The target was a HicB family protein from Synergistota.

Target sequence: MEKEYVYPAVLAFGYDEGRLWAANFVGLSGCWVEGEDREDVIKRAPEVLKEYLKCCIEAEWPIPGPPKADDLEAADVGEVIIVKCRI

Starting minibinder sequence: SAVEALVASGAMSPELKEMYEELMEAARTSRSSVPFLKLYTRFVKSLLEEGVVTQEQYEELRDFVKEDTSVGANARKYFLEQARELLERILAAN

The two are predicted to dock like this:
Amino acid sequence: MEKEYVYPAVLAFGYDEGRLWAANFVGLSGCWVEGEDREDVIKRAPEVLKEYLKCCIEAEWPIPGPPKADDLEAADVGEVIIVKCRI
Amino acid sequence: SAVEALVASGAMSPELKEMYEELMEAARTSRSSVPFLKLYTRFVKSLLEEGVVTQEQYEELRDFVKEDTSVGANARKYFLEQARELLERILAAN
Repeated sequence: MEKEYVYPAVLAFGYDEGRLWAANFVGLSGCWVEGEDREDVIKRAPEVLKEYLKCCIEAEWPIPGPPKADDLEAADVGEVIIVKCRI
Repeated sequence: SAVEALVASGAMSPELKEMYEELMEAARTSRSSVPFLKLYTRFVKSLLEEGVVTQEQYEELRDFVKEDTSVGANARKYFLEQARELLERILAAN
């Protein structure tokens, strides 16, 4: 009954007046994590994705499919990272 | 505020007002979506269950999530602003 979810996120620096790194899950509006340390944000992204999706499932809200990573434009504002979780 | 007016008129419960206040605090302080989203989904569903919003309005609040392209801290502010504006429209109609 477990399912794997795979979503791209845009990782960039400069959010919140240029002080924080953030990973923002394109296509999952309001799904984000931020912090002062790049690697810490990357490490926390899977748990944030998992809890976001669990909230949607519990609320019976629809979950959009992921956009393709190559359809994202992240050239000058961030890099695309691939984030996975199992629920 | 719209929430205070709706409570005063009896259209919204004091418990929903407390949930809204917690949601506002989570929006100001969270460094990720998790604390905010847990409160947001509960708040929006409670608005529907208590009859404060119609099914169509509930779906509008739910669907803001899919349409918002805001990033980071702006995403949380956007959610709260959209919910606040909807409640103000409901208050004005009552």

All structures and effects on binding described here were predicted by computer, not measured.

The first candidate carried K38T, in the binder's third helix, where the lysine formed a salt bridge with target E51 and rested against C55. The substitution was predicted to be neutral and was not kept. Threonine lost the bridge and only grazed C55, which suggested that this charge pair contributed little.

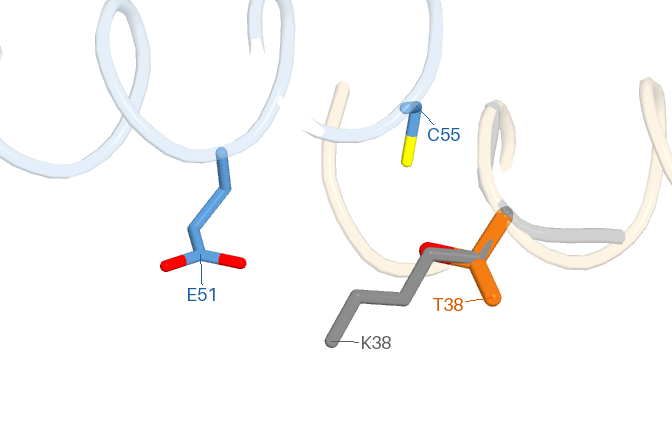
K38T beside target E51 and C55, with the old side chain in gray, the new one in orange and target residues in blue. Each close-up shows one of several predicted models, with close polar atoms joined by dashes; only those that persist from model to model count as bonds in the text.

F79W enlarged a ring in the binder's fifth helix that lay against target G30. It ranked about level with the starting design. Tryptophan still touched only G30, and although binder V34 picked up target Y52, the extra bulk seemed to find no use.

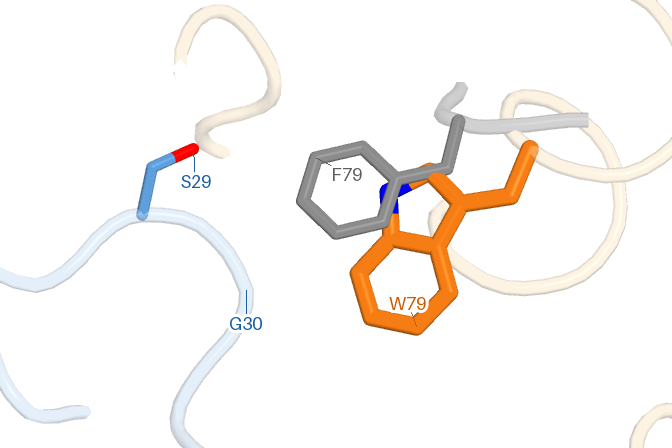
F79W with target S29 and G30.

S33N altered a third-helix serine that nestled against target C31 and W32, hydrogen bonding to the W32 backbone through both its own backbone and its side chain. The result was a predicted loss. The binder could no longer be placed reliably, perhaps because the longer amide could not reproduce the bond made by serine's short hydroxyl.

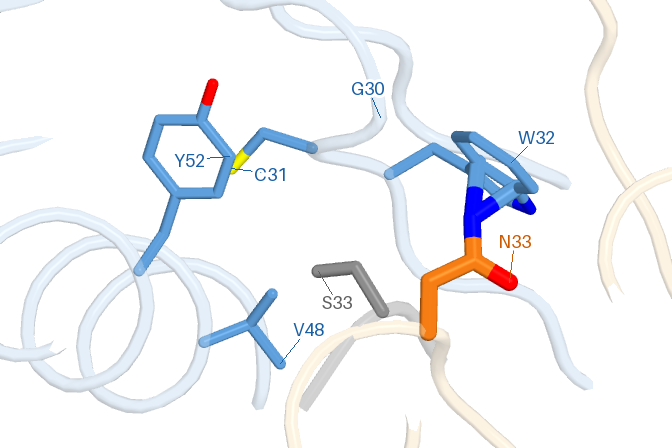
S33N among target G30, C31, W32, V48 and Y52.

Next door, S32A removed the hydroxyl from a binder loop residue that touched target V33 and V48. This candidate ranked worse. Its modelled position was too uncertain to read contacts from, so a role for the serine in shaping the loop remained a guess.

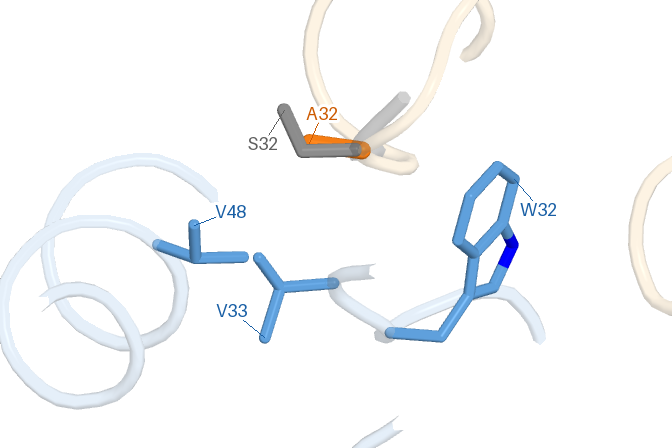
S32A near target W32, V33 and V48.

D68L replaced a loop aspartate that leaned on target S29 and hydrogen bonded to it through the binder's backbone. Predicted binding hardly changed, and the starting design stayed in place. Leucine kept the hydrogen bond, which needed no particular side chain, but not the packing. New contacts elsewhere with target Y15, R44 and W61 may have offset the loss of binder Y40's contact with W61.

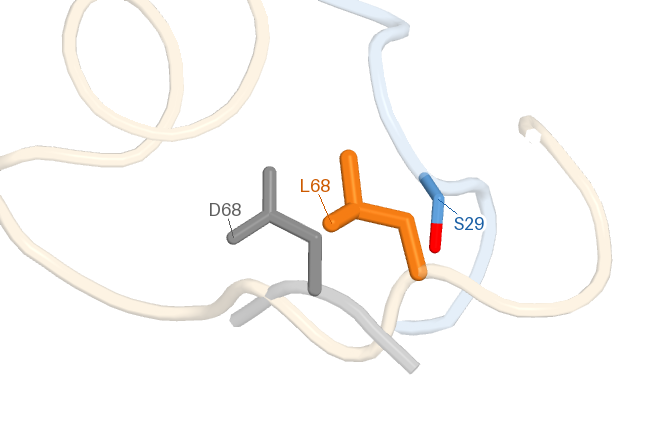
D68L next to target S29.

In the binder's fourth helix, R62Y exchanged an arginine lying along target W61 and P62. The prediction was neutral. Tyrosine covered the same residues, suggesting that packing mattered more here than charge. Elsewhere, binder F64 reached target W61, while binder R76 lost its salt bridge to target E34.

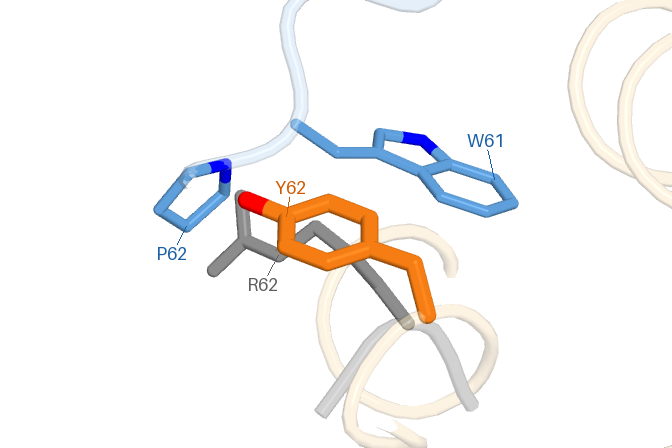
R62Y with target W61 and P62.

R31E/S33L changed both the serine bonded to target W32 and a loop arginine that touched target L20 and E34, pairing backbones with the latter. Together they were predicted to be deleterious, and no dependable binding arrangement emerged. Losing the serine hydroxyl was a plausible cause, as with S33N, but so was placing a negative charge near E34.

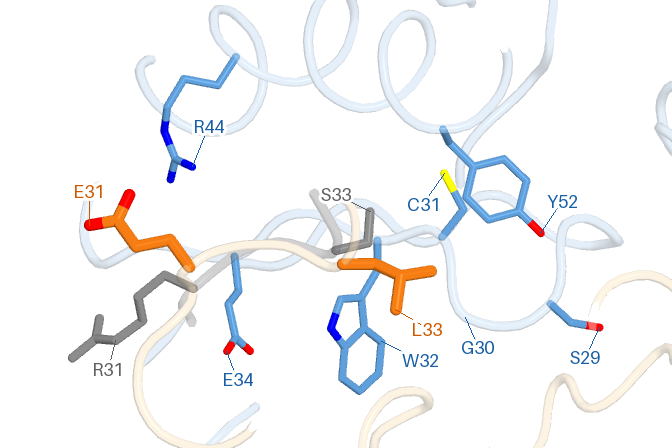
R31E/S33L with target residues including C31, W32, E34 and R44.

V34S put a small polar residue in the third helix, where valine had pressed against target V48 and E51. It ranked better and became the best design so far. Serine packed only against E51, so the contacts did not explain the gain, though a hydroxyl may have suited that charged neighbor better than a greasy branch.

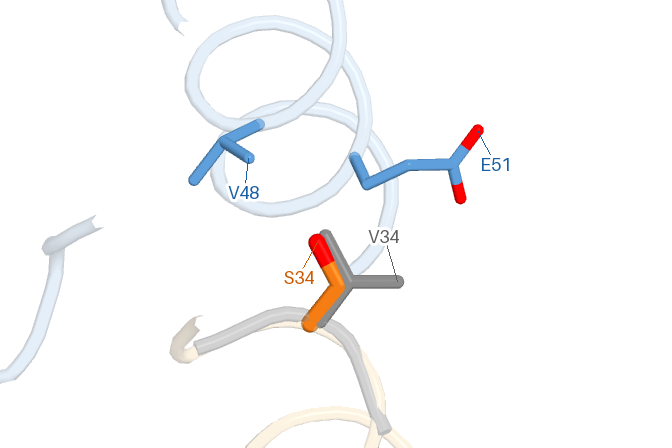
V34S beside target V48 and E51.

On this new background came S33Y/K38H. The serine had been hydrogen bonding to the backbones of target G30 and W32, while the lysine met target E51 and C55. The predicted loss was large, and the binder had no trustworthy placement. Earlier results at both positions made the bulky replacement for S33 the likelier cause, but histidine was never tested alone.

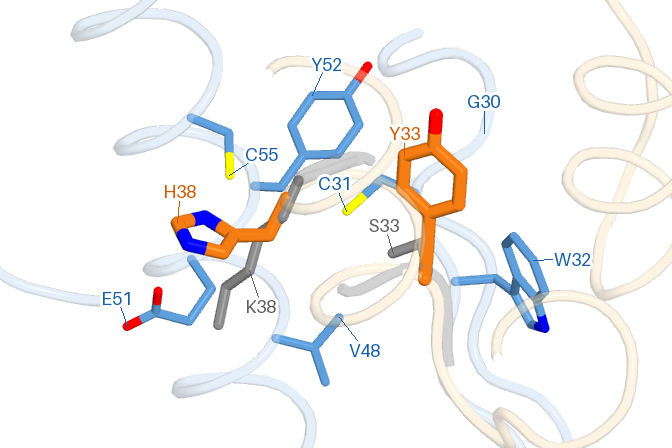
S33Y/K38H with target residues including G30, W32, E51 and C55.

F36Y added a hydroxyl to a third-helix ring that had no consistent contact with the target. It was predicted to be beneficial and was carried forward with V34S. Tyrosine made no lasting contact either, but binder K66 now touched target P62, and binder R76 formed a salt bridge with target D16. The benefit may therefore have been indirect, through a shift in how the binder sat.

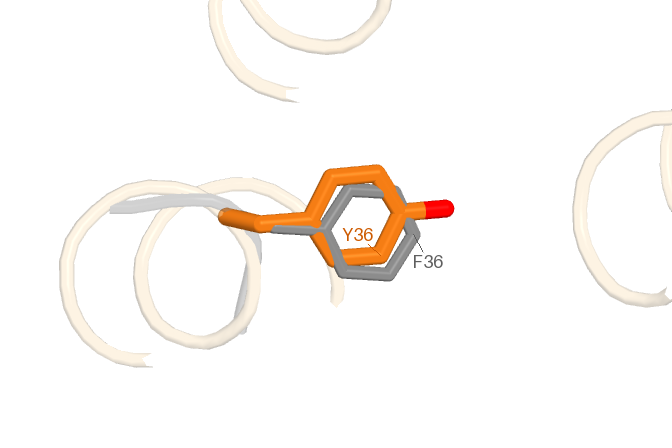
F36Y, with no target residue near enough to be drawn.

F79M offered a flexible side chain in place of the ring that now rested on target S29 and G30. The candidate ranked about the same and was set aside. Methionine held only G30. Binder Y36 engaged target W32, binder K38 left target E51 and C55 for E58, and binder K66 let go of target P62, changes that apparently balanced out.

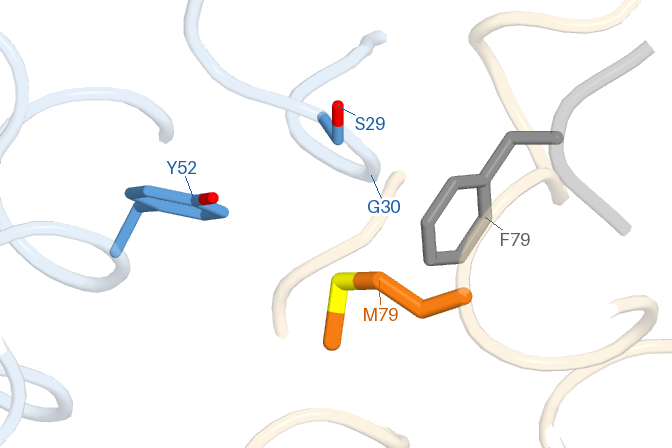
F79M near target S29, G30 and Y52, with the old binder laid onto the new pose.

L37F/F79Y changed a third-helix leucine that touched target Y52 and C55, along with the phenylalanine over target S29 and G30. The pair brought a predicted gain and joined the best design so far. F37 kept leucine's partners and extended to target C56 and W61, while Y79 retained S29 and G30. The binder gave up K38's bridge to target E51 and K66's contact with target P62. Fuller coverage of a patch of aromatic and sulfur-containing side chains was an appealing explanation, but neither substitution was tried separately.

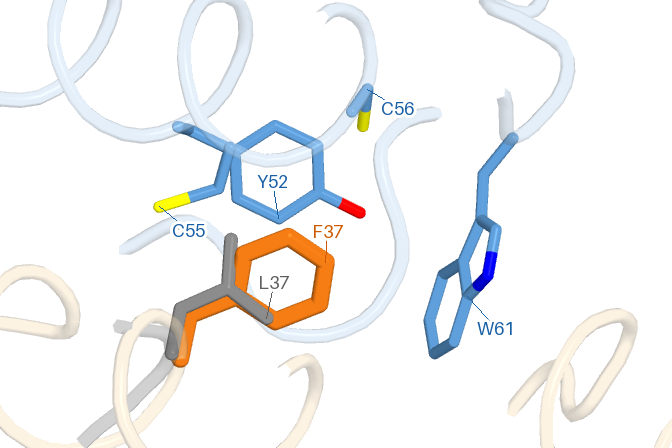
L37F among target Y52, C55, C56 and W61.

G72D introduced a charged side chain at a loop glycine that just brushed target A12, N24 and V77. It ranked worse. Aspartate found no stable partner, and despite new contacts from binder Y36 and V65, packing was lost between binder F37, R76 and Y79 and target W61, E34 and G30, respectively. The loop may have needed glycine's small size or flexibility to seat the rest of the interface.

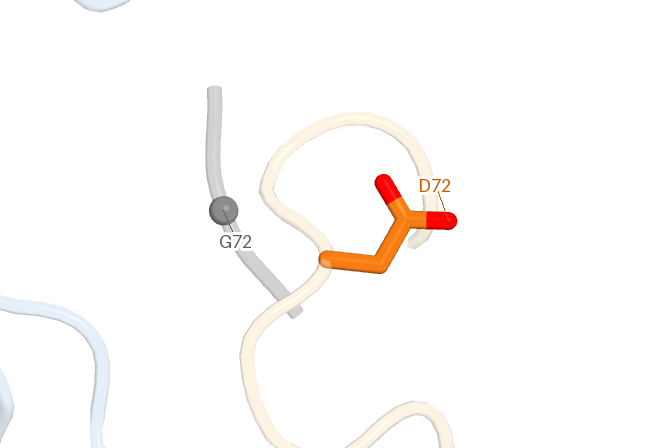
G72D, with the old binder laid onto the new pose and no target residue near enough to be drawn.

Y40W enlarged a third-helix aromatic that sat against target W61. It made no real difference to the prediction, so tyrosine stayed. Tryptophan met W61 and nothing new, suggesting that either ring could do the job.

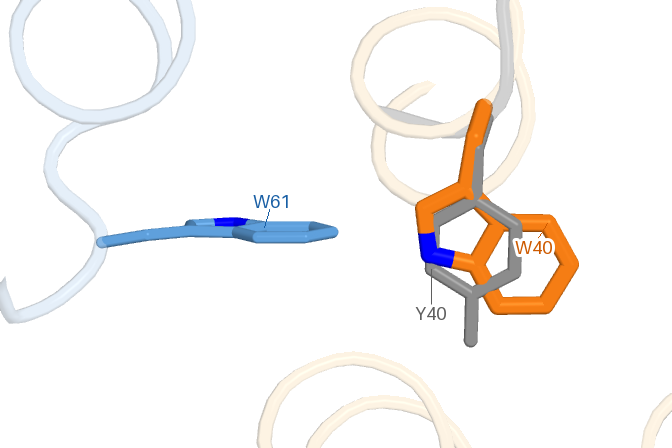
Y40W next to target W61.

S33Y/Y79T replaced the serine at target C31 and W32 and the tyrosine at target S29 and G30. This candidate ranked far worse than the best design so far. Y33 spread across target G30, C31, W32 and Y52 and kept the backbone pairing, but the side-chain hydrogen bond to W32 was gone. T79 touched only G30, and binder S34 gained a bond to the backbone of target V48. Broader packing apparently could not replace serine's hydrogen bond, although losing the ring at position 79 may also have contributed.

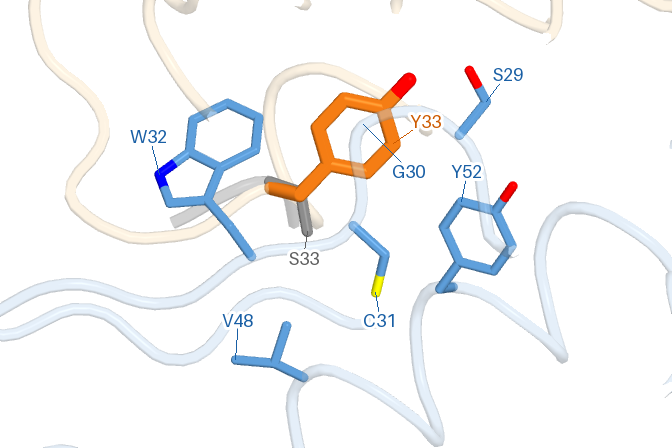
S33Y with target residues including G30, C31, W32 and Y52.

S34R/Y58N altered a serine that only skimmed target V48 and E51, plus a fourth-helix tyrosine that hydrogen bonded to target W61. The combination was predicted to be deleterious. Arginine packed against V48 and E51 and formed a salt bridge with the glutamate, whereas asparagine had no consistent target contact. The lost bond to W61 may have outweighed the new bridge, or position 34 may simply have favored a small residue.

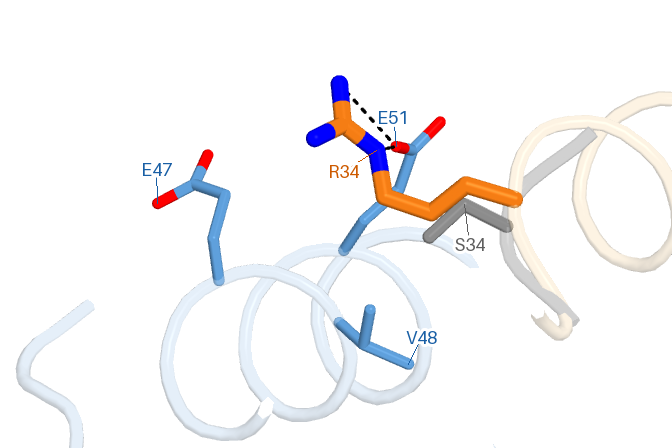
S34R beside target E47, V48 and E51.

The best design overall carried V34S/F36Y/L37F/F79Y. It ranked far better than the starting design, and its interface was predicted with confidence.

Final sequence: SAVEALVASGAMSPELKEMYEELMEAARTSRSSSPYFKLYTRFVKSLLEEGVVTQEQYEELRDFVKEDTSVGANARKYYLEQARELLERILAAN

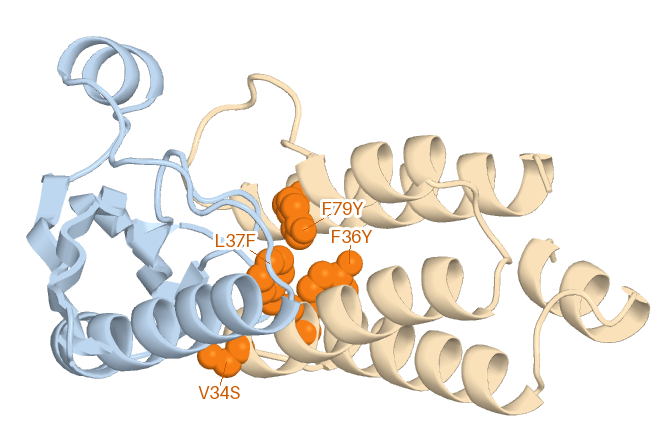
The final complex, with the target in pale blue, the binder in pale orange and side chains that differ from the start as orange spheres.

For this target, the predictions favored a binder anchored in two places. At the first, binder residues 31 to 33 lay along target C31 to E34, with R31 pairing backbones with target E34 and S33 with target W32. Serine was preferred at binder positions 32 and 33, and at 33 its hydroxyl also bonded to the target backbone. The second was the largely nonpolar patch of target Y52, C55, C56 and W61. The best design covered it with phenylalanine at 37 and surrounded W61 with an aromatic at 40, packing from T41, V44 and R62, and a hydrogen bond from Y58.

Around these anchors, the predictions favored a small polar residue at binder position 34, tyrosine at 36 and glycine over aspartate at 72. The best design also kept R76 against target W32 and E34. Binder positions 38, 62 and 68 each tolerated a quite different side chain, and 79 accepted large aromatics or methionine. The changes to avoid were replacing S33, trimming S32 to alanine and putting an acidic side chain at 72. Extra contacts alone were a poor guide, since candidates that gained packing or a salt bridge while surrendering a hydrogen bond at either anchor still ranked worse.